Reading a minibinder's interface with a DUF4265 protein

The target is a DUF4265 domain-containing protein from Oxalobacteraceae.

Target sequence: MENDLVRIALLFDEANGRREVVLAESGIEADTFIVHSIPAFTYGLGWKDCIRLLDKDRGAYEITERGGQLVVRLYVDGSLDRPVIQHLTDELVGLGGSFEVAKNAAQASGMSLLLIALSAKHGFANVERLMGPCEAAGYQWEYGNVYDAEGNPLNWW

Starting minibinder: MSDFLESKEIDGYEIAVLENEDGEVVVQVVNLEKEKLITLFYPSEDEVPDLEDFDFEELDEDFF

Predicted starting complex, target first:
Amino acid sequence: MENDLVRIALLFDEANGRREVVLAESGIEADTFIVHSIPAFTYGLGWKDCIRLLDKDRGAYEITERGGQLVVRLYVDGSLDRPVIQHLTDELVGLGGSFEVAKNAAQASGMSLLLIALSAKHGFANVERLMGPCEAAGYQWEYGNVYDAEGNPLNWW
Amino acid sequence: MSDFLESKEIDGYEIAVLENEDGEVVVQVVNLEKEKLITLFYPSEDEVPDLEDFDFEELDEDFF
């Protein structure tokens, strides 16, 4: 089952043709996939969402079923080792959530991402409470799949 | 999207090296046992270490 993971490139910036590569499981139907890594850049796509790839070369896709996971992105300028961030990841795991790291490997001062997935059944208030200490420490964060790129709510929850 | 440059499996990790349109290189390291991904960004292919020289134990401690 997990040996069926593939990489798919998905459009996140139509104006510039930029795509991100995610891990996915192949779905039952041709050109369908279940997202198996936490999307880093697209607005709207979440972990465990089911998609249909509409144009492989461009990475155009549609979401056919929601996986029920909220995606949160914490922007970290500096070390991921800070106690406030370690406290966040510990609490997240205690809630049954998952995280991934996308790190600037060449520059210590570069921006890194802590990518967070948590079941939507915990609710937005619980997410905001979870992120509160990092926000108070000066970190910026956003939802990855609550609003589209224009800021409109997606209302899948 | 840039081209897929290289892929290798080493000691339970799968490493894929990708180049985006900006010339930035994206290295994806998958811990196959945990099914967990780490993404590493480099400004260019020249700055990517040889794949055999990656310290998977350090990555595992820091991010898996």

Every structure here is computed rather than measured, and every outcome reflects how a prediction model rates the variant's interface.

What happens with S2F, in the binder's first strand? The change is predicted to be harmless, with no real gain either. Ser2 only grazes the target's Arg19, whereas phenylalanine rests against the target's Val21. A new hydrophobic contact evidently need not improve a design, and the starting sequence remains the parent, the best design so far.

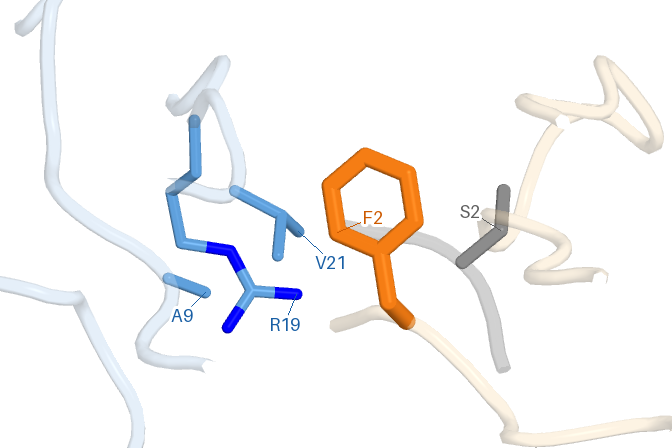
S2F near the target's Ala9, Arg19 and Val21, with the old side chain in gray, the new one in orange and target residues in blue. Each close-up shows one of several predicted models, with close polar atoms joined by dashes; the text follows the consensus of the predictions, so the two can differ.

How does the binder respond to Q28A and L40K, in its third and fourth strands? The pair is strongly disfavored by the calculation. In the parent, Gln28 hydrogen-bonds to the target's Arg7 and to the backbone of its Val21, while Leu40 lies against the target's Ala105. Alanine cannot make those side-chain bonds, and lysine brings charge to a nonpolar contact. The model finds no reliable placement for this variant, and either change could be responsible.

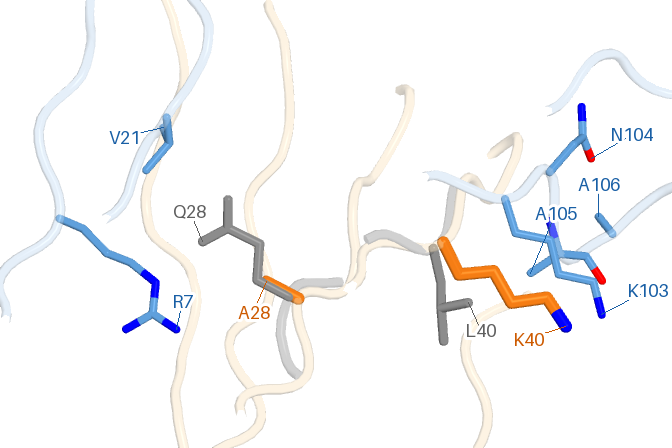
Q28A and L40K, overlaid on the parent's pose, with the target's Arg7, Val21 and Lys103 through Ala106.

What about E35D, which shortens an acid in the fourth strand? The score is essentially unmoved. Glu35 hydrogen-bonds to His36 in a target loop, while aspartate merely brushes that histidine and the target's Leu5. The bond therefore seems dispensable, and the parent stays.

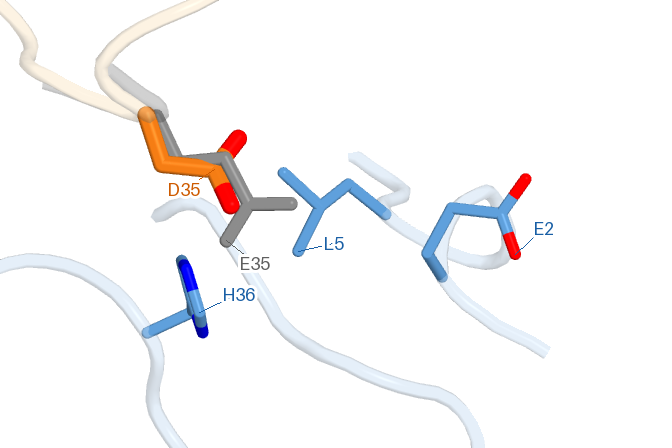
E35D with the target's Glu2, Leu5 and His36.

Does it matter if I38L swaps one isomer for another in the same strand? It does: the change is expected to enhance affinity. Ile38 hardly reaches the target's Val101, but leucine packs against it. Its neighbors gain too, with the binder's Leu37 meeting the target's Ser37 and its Leu40 meeting the target's Lys103. Leucine branches one carbon farther from the backbone, which may help the strand settle. This variant becomes the parent.

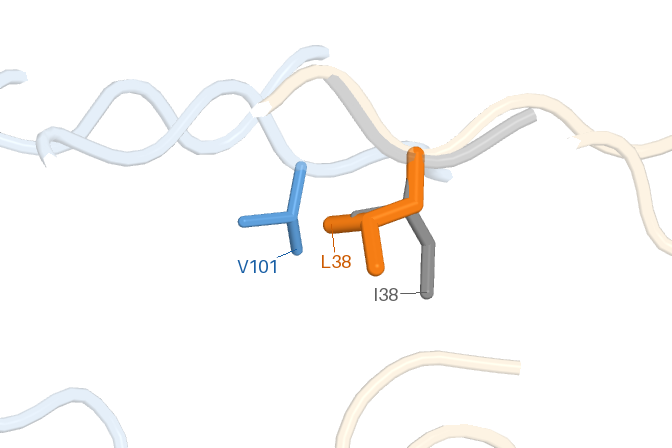
I38L beside the target's Val101.

What follows from L37K and L38V together? This variant is inferior by the score. Like leucine, Lys37 lies against the target's Leu23, and it adds a salt bridge to the target's Glu100 and a hydrogen bond to the backbone of its His36. The binder's Asp62 also pairs with the target's Lys103. However, Val38 scarcely reaches Val101, and the binder's Gln28 and Phe63 lose packing on the target's Val21 and Lys103, respectively. The new polar contacts apparently do not repay the lost packing, though the two changes cannot be judged separately.

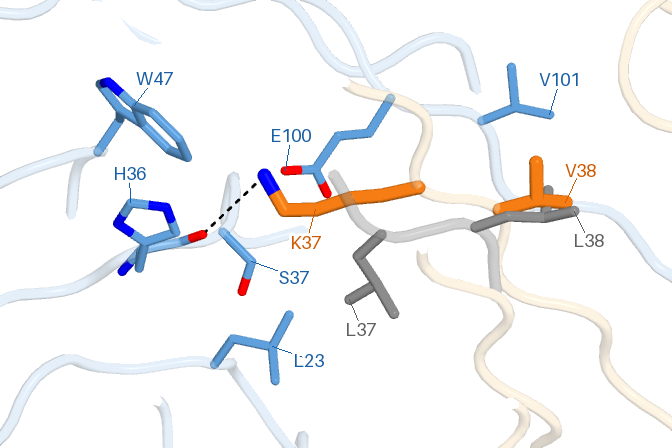
L37K and L38V among the target's Leu23, His36, Ser37, Trp47, Glu100 and Val101.

Where do E14Q, in the second strand, and T39Y, in the fourth, leave us? They are expected to reduce affinity sharply. The binder's Glu14 forms a salt bridge with the target's Arg7, which neutral glutamine turns into a hydrogen bond. Thr39 pairs its backbone with the target's Val101 and Lys103, as neighboring strands do in a sheet, and packs against Ala102. Tyrosine keeps all of that, so the contacts show little to explain so large a drop beyond the lost charge.

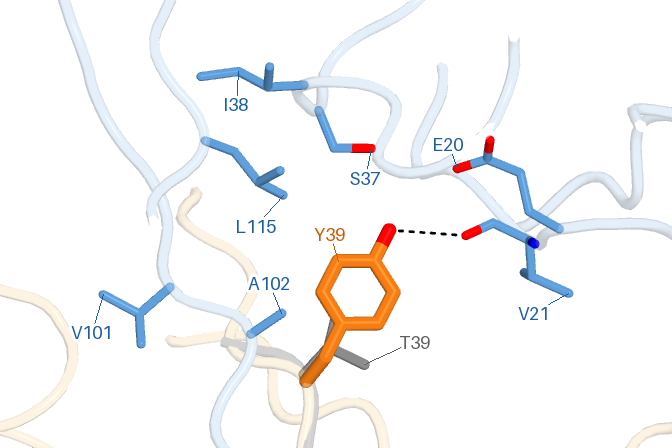
T39Y with the target's Val21, Ser37, Ile38, Val101, Ala102 and Leu115.

And if T39Y comes with Y42V, farther along the same strand? This pair is predicted to be very harmful. Tyr39 again preserves the backbone pairing, while Val42 gives up the contact that Tyr42 made with the target's Ala105. Both Tyr39 variants fare badly, suggesting that a large ring suits this spot less well than compact threonine, although neither tests it alone.

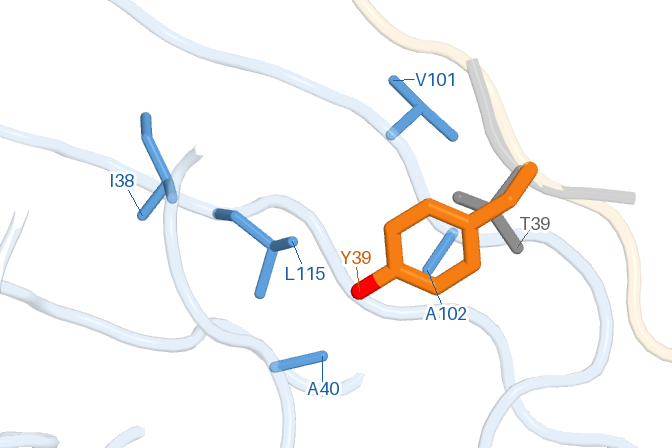
T39Y with the target's Ile38, Ala40, Val101, Ala102 and Leu115.

What does E14Q do alongside F41D in the fourth strand? The calculation disfavors the combination. Gln14 again makes a hydrogen bond to the target's Arg7 in place of a salt bridge. The binder's Phe41 packs against the target's own Phe41 and Ala102, and aspartate loses both contacts while keeping the backbone bonds to Lys103 and Ala105. The binder's Phe63 also leaves the target's Leu80. An acid is plausibly a poor match for this hydrophobic patch, but Gln14 may share the cost.

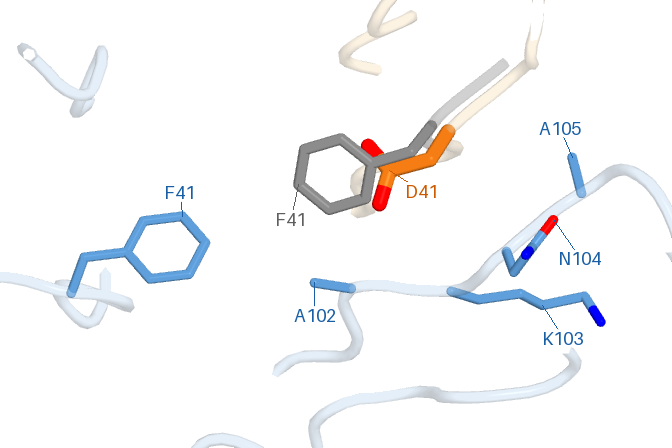
F41D with the target's Phe41 and Ala102 through Ala105.

Is one extra carbon, through V30I in the third strand, of any consequence? It is predicted to be harmful. Valine and isoleucine both sit against the target's Leu23, but in the variant the binder's Gln28 no longer packs on the target's Val21. Perhaps the added bulk nudges the strand out of a close fit.

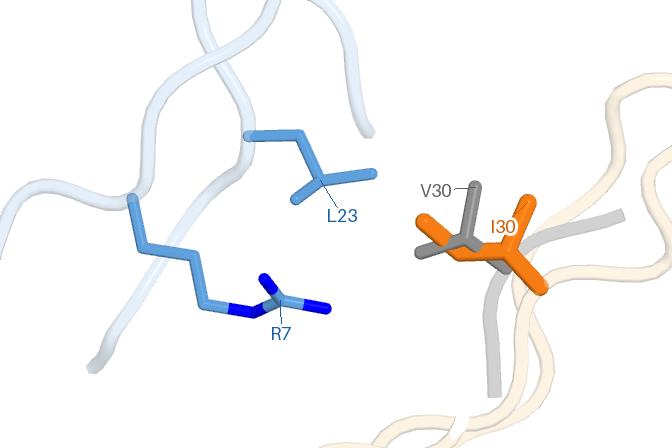
V30I near the target's Arg7 and Leu23.

What comes of reversing a charge in the fourth strand with K36E? The change is expected to reduce affinity. Lys36 hydrogen-bonds to the backbone of the target's Phe99, whereas glutamate finds no lasting partner. Lysine can donate to a backbone carbonyl and glutamate cannot, and the nearby target Glu100 may repel an acid. The binder's Gln28 and Leu37 also lose packing on the target's Val21 and Ser37, respectively.

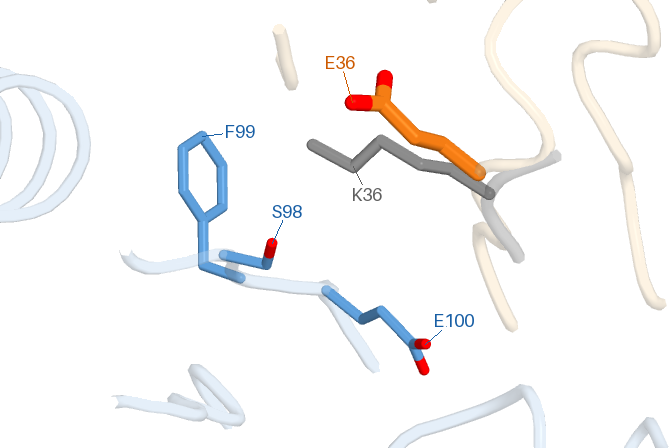
K36E beside the target's Ser98, Phe99 and Glu100.

How do K36I and F41E fare in that strand? They are far inferior by the score, and the model cannot place the binder with confidence. Isoleucine has no side-chain donor for the target's Phe99 backbone, and glutamate puts charge where a ring met the target's Phe41 and Ala102. Both are reasonable suspects, but without a trustworthy pose this remains inference.

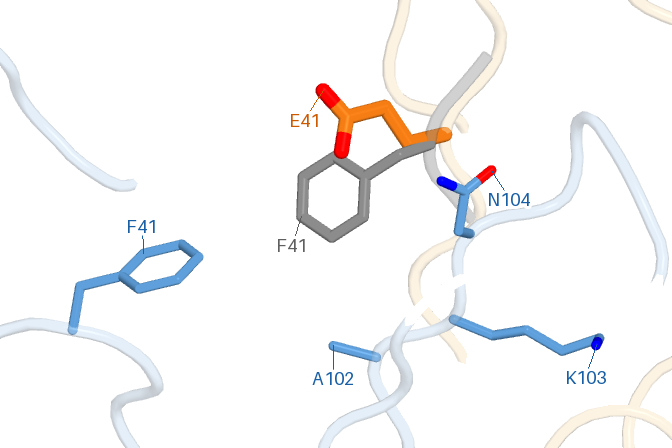
F41E, overlaid on the parent's pose, with the target's Phe41, Ala102, Lys103 and Asn104.

What if position 41 stays hydrophobic, with F41L, and Q28K accompanies it? The calculation heavily disfavors this variant, again giving no dependable pose. Lysine would put a positive charge beside the target's Arg7, where Gln28 made a hydrogen bond, and leucine offers the target's Phe41 less surface than a ring does. With both changed, we cannot tell whether leucine alone would be tolerated.

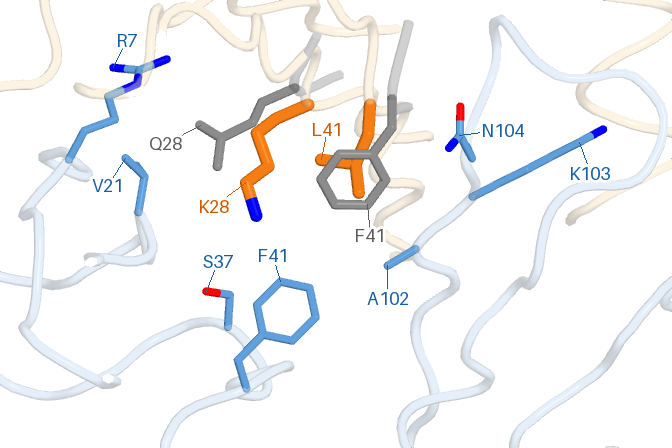
F41L and Q28K with the target's Arg7, Val21, Ser37, Phe41, Ala102 and Lys103.

What do larger side chains bring, with V30Y in the third strand and F63W in the binder's helix? Together they are predicted to be very harmful. Tyr30 stays against the target's Leu23 and adds a hydrogen bond to Arg7. Trp63 keeps phenylalanine's contacts with the target's Leu80 and Val101 but loses Lys103. New contacts appear elsewhere, including a salt bridge from the binder's Asp62 to the target's Arg82, yet its Lys36 loses the backbone bond and its Gln28 and Leu37 lose packing. The extra bulk seems to shift the binder, trading established contacts for less useful ones.

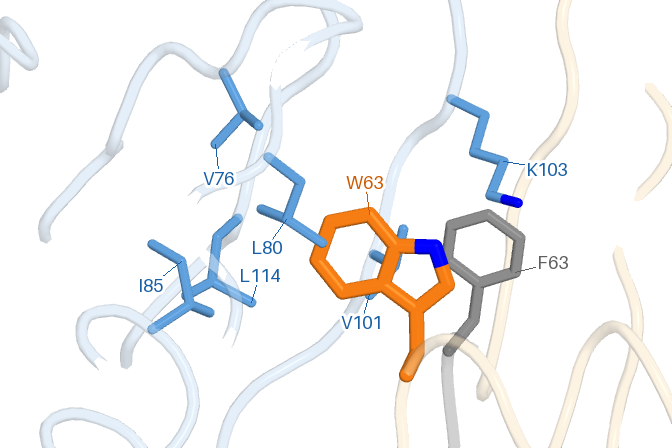
F63W, with the parent overlaid on the variant's pose, near the target's Val76, Leu80, Ile85, Val101, Lys103 and Leu114.

What does the fourth strand make of K36Y? Affinity is expected to fall steeply. Tyrosine has a hydroxyl, but it neither replaces lysine's bond to the target's Phe99 backbone nor holds any other contact. The binder's Leu37 gains packing on the target's Glu100, while its Gln28 and Phe63 lose theirs on Val21 and Leu80, respectively. A rigid ring appears to be a poor stand-in for a flexible amine.

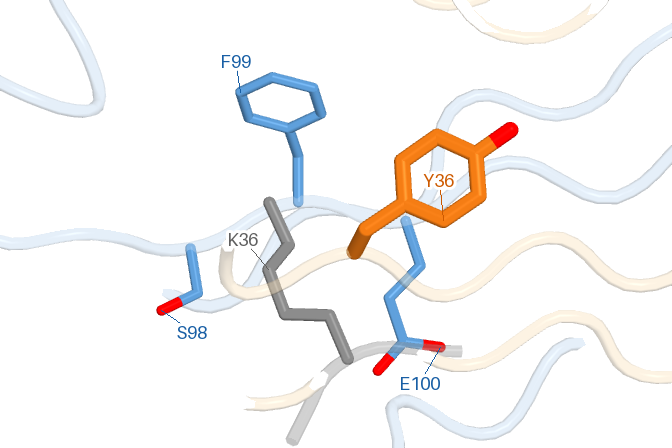
K36Y beside the target's Ser98, Phe99 and Glu100.

How do E14H and A16Q play out in the second strand? The variant is markedly inferior by the score. His14 loses the salt bridge to the target's Arg7. Gln16 packs on that arginine, as alanine did, and adds a hydrogen bond, but the binder's Gln28 loses its own bond to it. The binder's Lys36 and Leu37 also let go of the target's Phe99 and Ser37, respectively. One reading is that Gln16 competes with Gln28 while nothing replaces the missing acid.

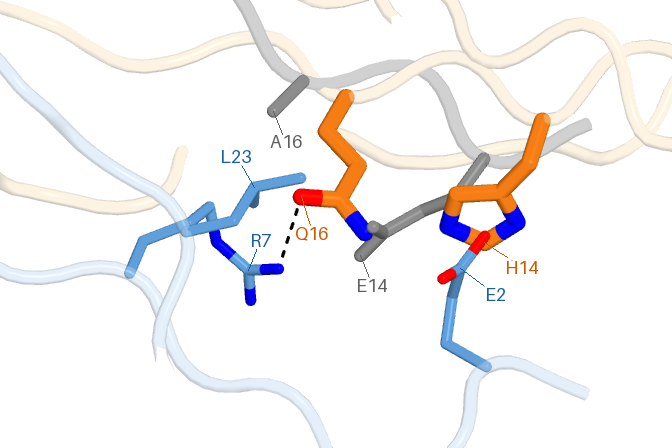
A16Q and E14H with the target's Glu2, Arg7 and Leu23.

What about exchanging acids, with E14D in the second strand and D62E in the helix? The pair is predicted to be helpful. Asp14 keeps the salt bridge to the target's Arg7, and neither acid at position 62 has a persistent target contact. A shorter side chain might hold the bridge with less loss of flexibility, and glutamate generally suits helices better than aspartate. The contacts do not explain the gain, however, and neither change can claim it alone. Both join Leu38 in the new parent.

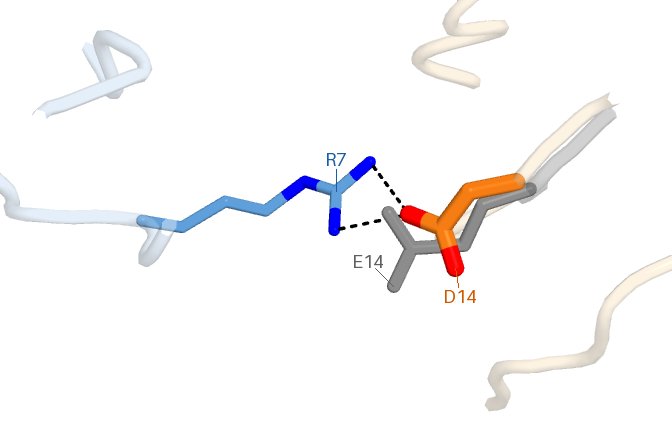
E14D beside the target's Arg7.

How does K36R, which keeps the positive charge, compare? It is disfavored by the calculation. Arginine retains the hydrogen bond to the target's Phe99 backbone and even packs against that residue. These contacts do not account for the decline, but they suggest that charge and a donor are not enough, and that lysine's slimmer shape may matter.

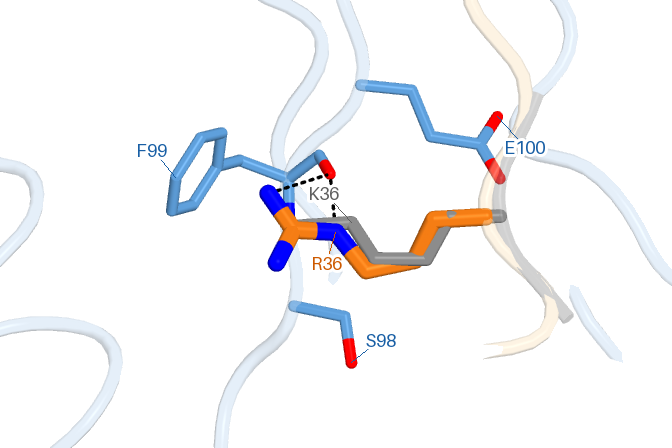
K36R beside the target's Ser98, Phe99 and Glu100.

And what if K36R is joined by E47F, in a binder loop? This variant is inferior to the parent by the score. Arg36 again bonds to the target's Phe99 backbone, and Phe47, like glutamate, only skims the target's Ala106. The ring finds no substantial new contact, and the result resembles that of K36R alone.

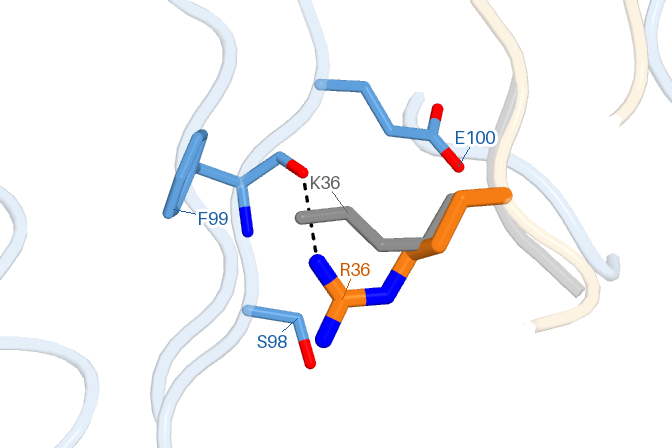
K36R in this variant, with the target's Ser98, Phe99 and Glu100.

The best design overall thus carries E14D, I38L and D62E. It is far superior to the start by the score, and its interface is predicted with confidence.

Final minibinder: MSDFLESKEIDGYDIAVLENEDGEVVVQVVNLEKEKLLTLFYPSEDEVPDLEDFDFEELDEEFF

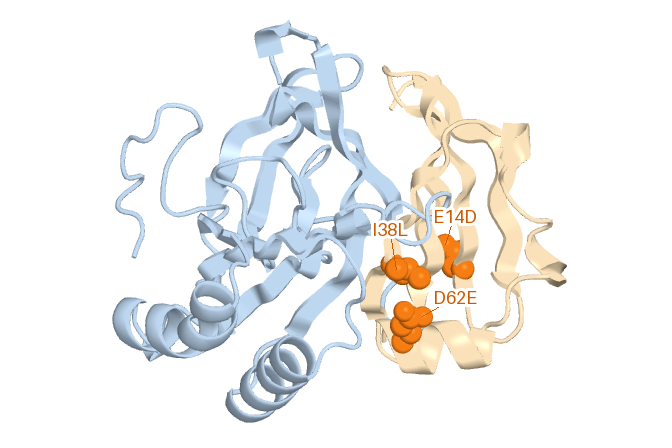
The final complex, with the target in pale blue, the binder in pale orange and side chains that differ from the start as orange spheres.

So what does this target want from a binder? The predictions favor a strand whose backbone pairs, through positions 39 and 41, with the target's Val101, Lys103 and Ala105. Along that strand they favor lysine at 36 for the target's Phe99 backbone and leucine at 38 for Val101. The preferred design also keeps the binder's Leu37 against Leu23, compact Thr39 against Ala102, Phe41 against the target's Phe41, and Leu40 and Tyr42 against Ala105, although these were only changed in pairs.

Around the target's Arg7, the predictions favor an acid at 14, small Ala16 and a hydrogen-bonding Gln28, again on evidence from paired changes. Valine at 30 suits the target's Leu23, and the binder's Phe63 covers the target's Leu80, Val101 and Lys103. Positions 2 and 35 each tolerate the alternative tried.

The calculations argue against replacing the binder's Lys36, even with arginine, and against enlarging its Val30. More tentatively, they discourage an acid at 41, a large ring at 39 and loss of the charge at 14. What they favor is a close fit that preserves existing contacts, since several variants gain new ones and are still predicted to bind less well.